The target was an ECF-subfamily sigma-24 subunit of RNA polymerase from Herpetosiphonaceae.

Target sequence: MKTHALALPATTSPPDTVDWQAVYAAFQPRVYNLCLYAVGDRTHAEDLTSTIFLEIWRCRTRYVTTKGAISTWIFTIAHRVVGHHLRQKRPATPLTEATTLPDTTNVETLVERRAVIAALLPHLRQLSVEEHKLIALKYGAGLTNRDIATVLDLTESTVGTHLHRLVVRLRRVLGVYPYGD

Starting minibinder sequence: SDKEYFEKMVQDNIDEFKKTGDPGPIVGLLALVAPFQPVDPDSEDANIVLDALDKAGVWKSFVEALLKA

All structures and binding effects described here were computed, and none was measured.

## Candidate 1: L67→E

With L67→E included, the binder was predicted to track the starting design closely. The leucine, in helix 4, had rested against target L174 and Y179, whereas the glutamate only grazed target R171. Those hydrophobic contacts therefore seemed dispensable. The starting design remained the current lead.

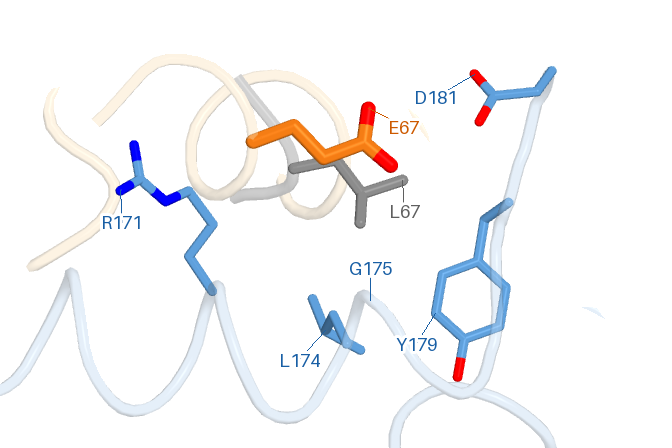
L67→E is shown with the old side chain in gray, the new one in orange, and target residues including R171, L174 and Y179 in blue. Dashes in these pictures mark polar contacts in a single prediction; the text counts only contacts that most of the models share.

## Candidate 2: V27→I

The modelled interface with V27→I was about as good as that of the current lead. In helix 2, isoleucine preserved the valine's contact with target L170 and also reached V167. However, the backbone of binder A34 lost its hydrogen bond to target R125, so gains and losses may have cancelled. Valine was retained.

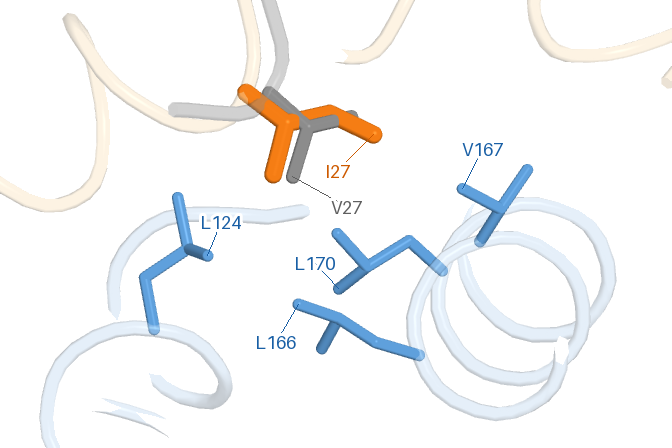
V27→I is shown with target L124, L166, V167 and L170.

## Candidate 3: F62→D

The model estimated that F62→D greatly diminished binding. The helix 4 phenylalanine had lain against target V116 and L120, but aspartate found no lasting partner, and the binder moved on the target. A short, charged side chain was probably a poor match for this nonpolar patch, where it would shed water without compensation. The mutation was rejected.

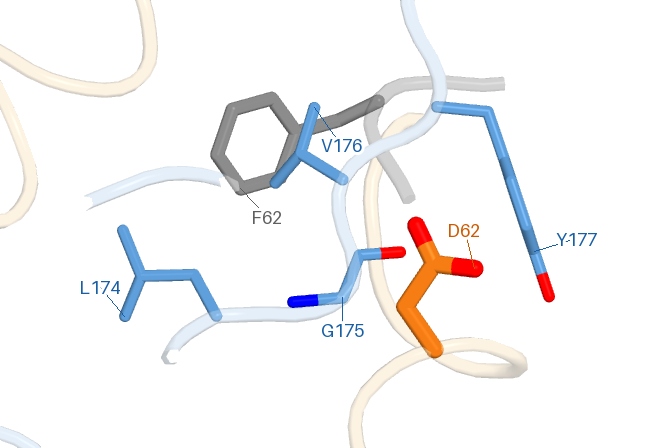
F62→D is shown with target L174, G175, V176 and Y177, the old binder laid onto the new pose.

## Candidate 4: K68→E

Compared with the current lead, K68→E produced equivalent predicted binding. Neither lysine nor glutamate at this helix 4 position engaged the target consistently, which probably explained why reversing the charge mattered so little. Lysine stayed.

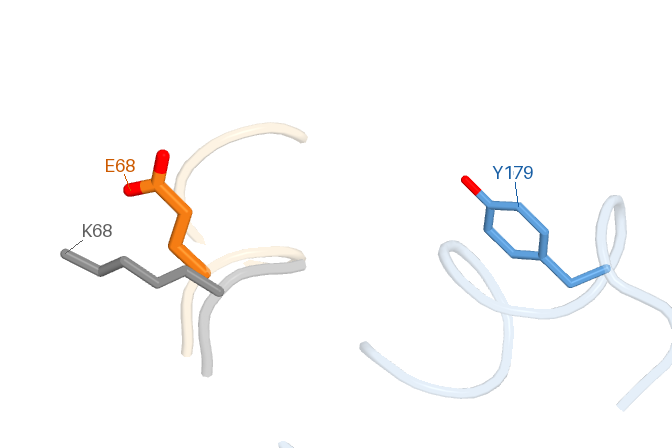
K68→E is shown with target Y179.

## Candidate 5: L50→E

A binder carrying L50→E was expected to perform much like the current lead. The helix 3 leucine had contacted target R113 and I117. Glutamate kept both contacts and added a salt bridge to R113, whose benefit may have been offset by the cost of partly burying a charge. The mutation was not adopted.

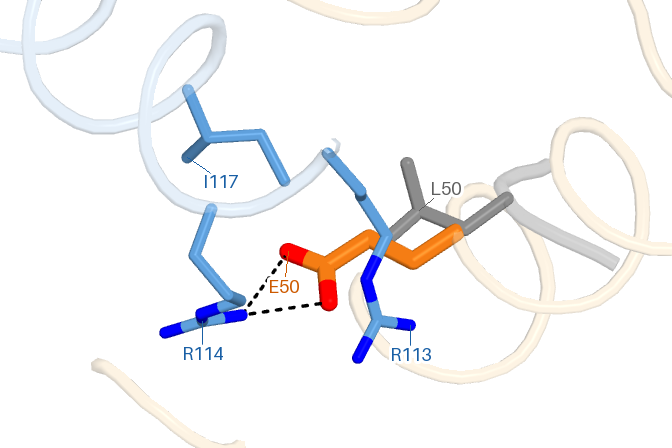
L50→E is shown with target R113, R114 and I117.

## Candidate 6: M9→Y

The predicted interface with M9→Y was far worse than that of the current lead. Methionine in helix 1 had fitted against target N33 and Y37. Tyrosine instead met target G140 and hydrogen-bonded to the Y139 backbone. The rigid ring apparently could not occupy the flexible methionine's place, and its new bond did not make up the loss. Methionine was kept.

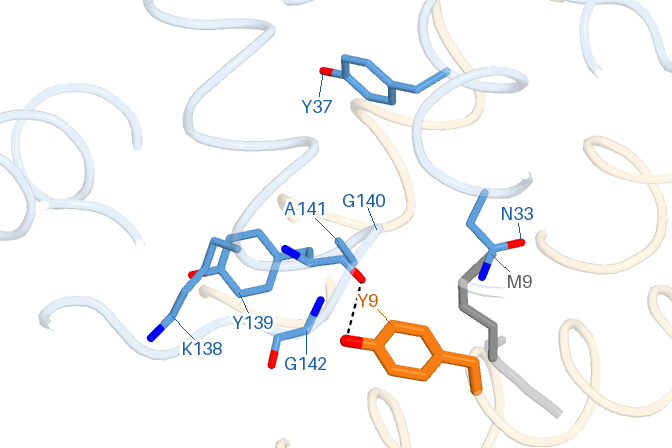
M9→Y is shown with target residues including N33, Y37, Y139 and G140.

## Candidate 7: V27→K + L30→V

By the model's estimate, V27→K + L30→V weakened binding severely. In helix 2, V27 had contacted target L170, while L30 had lightly brushed target L120 and L124. The mutant could not be placed reliably, so its contacts were unknown. Putting a charge among leucines was one plausible cause and shortening L30 another, but their effects could not be separated. Both were discarded.

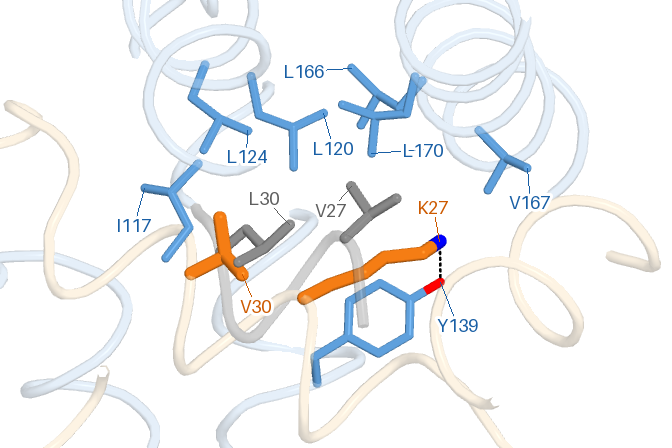
V27→K + L30→V is shown with target residues including L120, L124 and L170.

## Candidate 8: D2→Y + L67→E

Relative to the current lead, D2→Y + L67→E gave tighter predicted binding. The helix 1 aspartate had sat near the like charge of target E46. Tyrosine removed that pairing, lay against target Q28, Y32 and E46, and hydrogen-bonded to Q28. The binder also repositioned, and its Y5 gained hydrogen bonds to target Q28 and N33.

Binder E67 again traded contacts with target L174 and Y179 for a glancing one with R171. Because L67→E alone had been neutral, the gain probably came from the tyrosine. Both mutations were carried forward in the new lead.

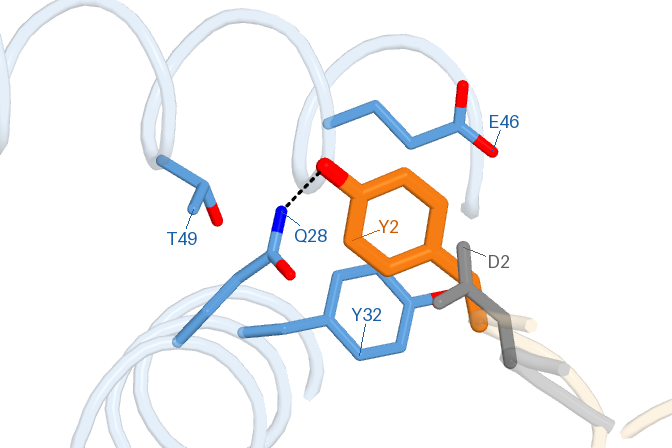
D2→Y is shown with target Q28, Y32, E46 and T49.

## Candidate 9: V39→N

With V39→N in place, the binder was predicted to keep pace with the current lead. The helix 2 valine had touched target G40, whereas asparagine made no persistent contact. Binder L30 meanwhile gained contact with target L121, perhaps compensating for a small loss. The lead was unchanged.

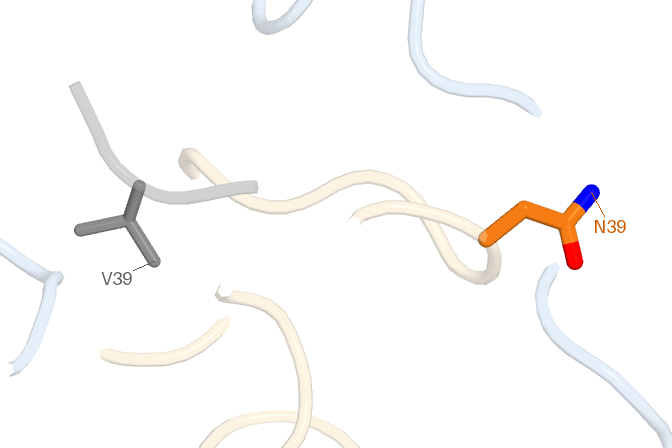
V39→N is shown with the old binder laid onto the new pose and no target residue near enough to draw.

## Candidate 10: Y5→T + F36→L

The computed interface for Y5→T + F36→L roughly equalled that of the current lead. In helix 1, threonine kept contact with target P29 but gave up the tyrosine's interactions with Q28, Y32 and N33. In helix 2, leucine met target G40, whereas phenylalanine had met H132, and the binder settled differently. The contacts did not explain why these losses cost so little. Neither mutation was kept.

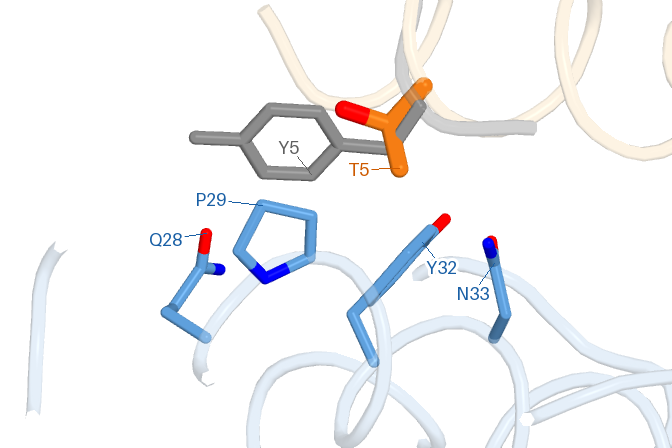
Y5→T is shown with target Q28, P29, Y32 and N33.

## Candidate 11: Y2→V

The model estimated that Y2→V reduced binding. Valine still reached target Y32 and E46 and added R42, but lost the tyrosine's contact and hydrogen bond with Q28. Nearby, binder Y5 lost its backbone hydrogen bond with target N33. Since valine was also uncharged, tyrosine seemed to offer more than relief from repulsion, probably through its reach and hydroxyl group. Tyrosine stayed.

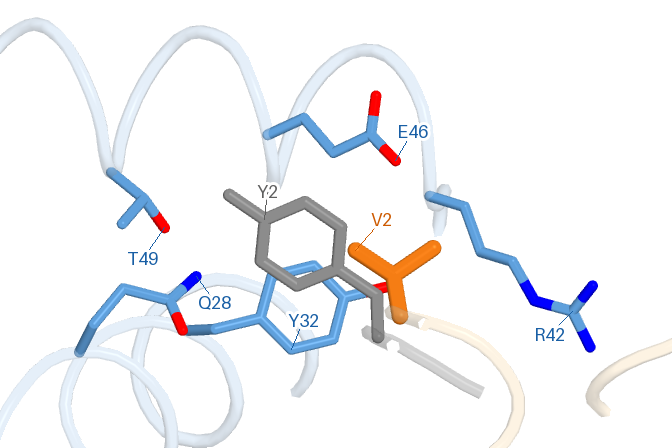
Y2→V is shown with target Q28, Y32, R42, E46 and T49.

## Candidate 12: V63→P

Set against the current lead, V63→P yielded similar predicted binding. The helix 4 valine had only skimmed target V116 and L174. Proline sat more firmly against target L174 and Y179 as the binder moved. Proline tends to strain helices, which may have cancelled the benefit of closer packing. It was not carried forward.

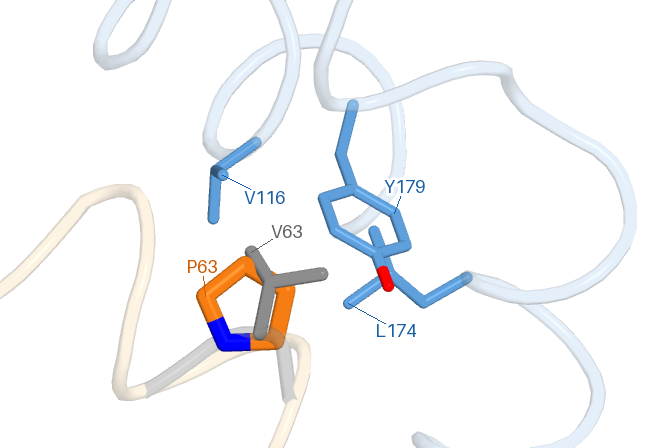
V63→P is shown with target V116, L174 and Y179.

## Candidate 13: N13→D

With N13→D included, the binder was expected to underperform the current lead. The helix 1 asparagine had hydrogen-bonded to the backbone of target Y139. Aspartate bonded to target Y37 instead, the binder shifted, and its Y2 and Y5 lost their hydrogen bonds to target Q28. An amide can donate a hydrogen bond and a carboxylate cannot, so asparagine may have held this helix in position. It was retained.

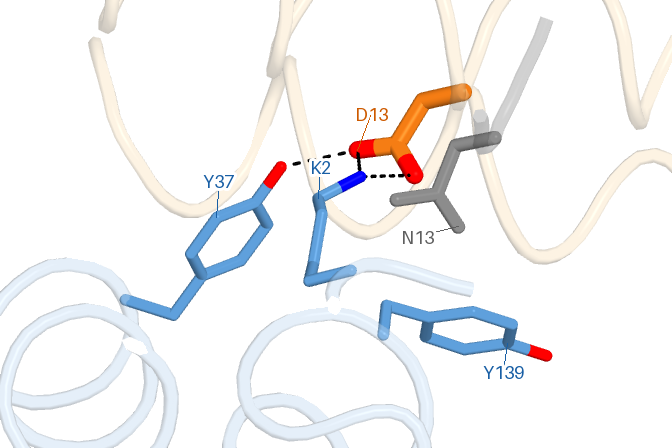
N13→D is shown with target K2, Y37 and Y139.

## Candidate 14: L50→E

The modelled interface for L50→E, now tested alongside binder Y2 and E67, was about equal to that of the current lead. Here leucine had only faint contact with target R113 and I117, and glutamate merely grazed I117, without the earlier salt bridge. The position appeared peripheral in this arrangement, and leucine stayed.

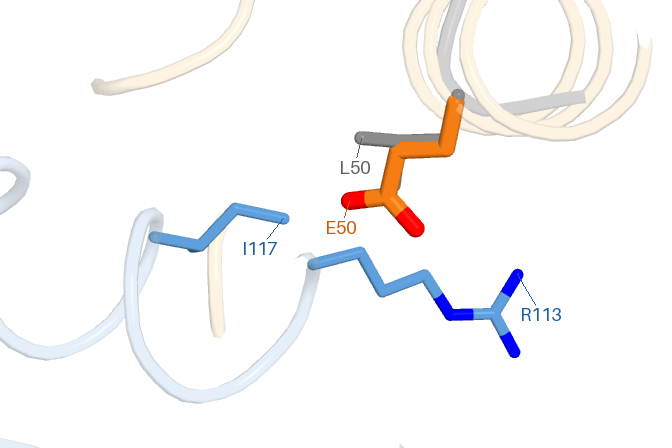
L50→E is shown with target R113 and I117.

## Candidate 15: P38→F

The model estimated that P38→F boosted binding. The helix 2 proline had made only marginal contact with target V39, G40 and K89. Phenylalanine reached target L95, and binder F36 gained contact with target L36. The larger ring probably buried nonpolar surface beyond the proline's reach, outweighing contacts lost elsewhere. This candidate became the current lead.

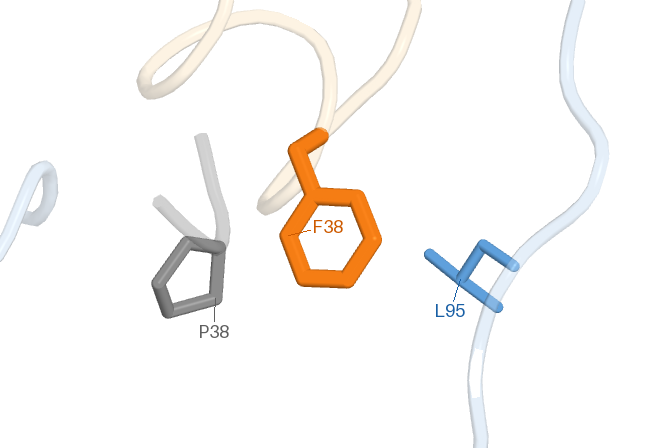
P38→F is shown with target L95, the old binder laid onto the new pose.

## Candidate 16: Q37→S

Compared with the current lead, Q37→S produced looser predicted binding. Glutamine in helix 2 had leaned on target T99, whereas serine only brushed target R125. The shorter side chain presumably could not span the gap, so glutamine was kept.

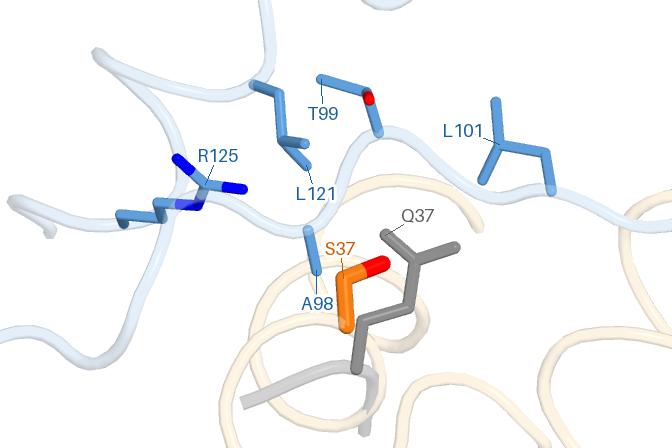
Q37→S is shown with target A98, T99, L101, L121 and R125.

## Candidate 17: P35→V

A binder carrying P35→V was predicted to outbind the current lead. The helix 2 proline had lacked a stable partner, while valine lightly touched target L36, Y37, V39, G40 and H132. Binder A34 regained contact with target L124, and binder F38 met target T93 and P94. Because valine's own contacts were faint, removing proline's backbone constraint may have helped by letting its neighbours settle. The mutation was adopted.

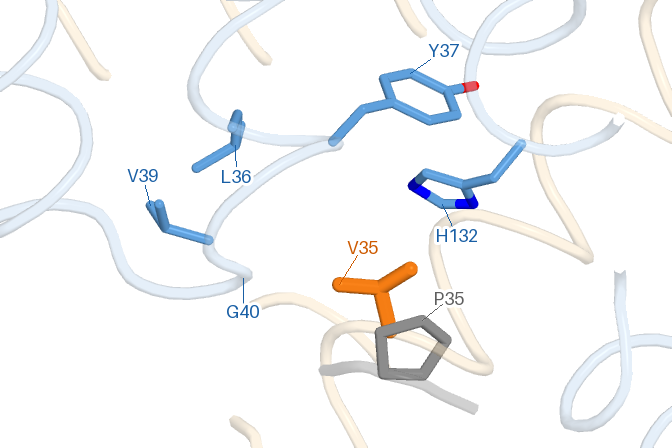
P35→V is shown with target L36, Y37, V39, G40 and H132.

## The final design

Candidate 17 was the best overall. It carried D2→Y + P35→V + P38→F + L67→E and was predicted to bind far better than the starting design, with a confidently modelled interface.

Final sequence: SYKEYFEKMVQDNIDEFKKTGDPGPIVGLLALVAVFQFVDPDSEDANIVLDALDKAGVWKSFVEALEKA

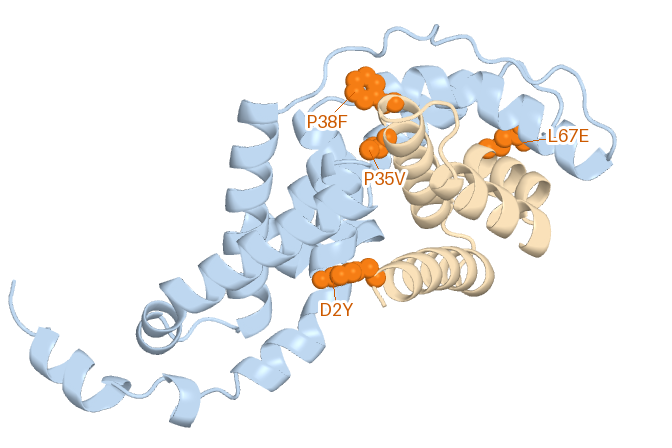
The final complex is shown with the target in pale blue, the binder in pale orange, and side chains that differ from the start as orange spheres.

## What the predictions favored

In binder helix 1, the predictions favored tyrosine at position 2, where it reached target Q28 and Y32 without placing a negative charge beside E46. They also preferred flexible methionine to tyrosine at position 9, against target N33 and Y37, and asparagine to aspartate at position 13, facing the target Y139 backbone.

In helix 2, they favored valine over proline at 35, a long polar side chain at 37, and an aromatic ring at 38 beside the target's T93 and P94 loop. Position 27 accepted valine or isoleucine against target L170. In helix 4, they strongly preferred hydrophobic F62 to aspartate against target V116 and L120. Binder W59 and L66 added packing, and binder D45, D51 and D54 formed salt bridges with target R42 or R113, although none of these was tested by mutation.

Binder positions 39, 50, 63, 67 and 68 tolerated the substitutions tried, and an added salt bridge or hydrogen bond did not by itself improve predicted binding. The changes most clearly to avoid were aspartate at 62, tyrosine at 9, and lysine at 27 combined with valine at 30.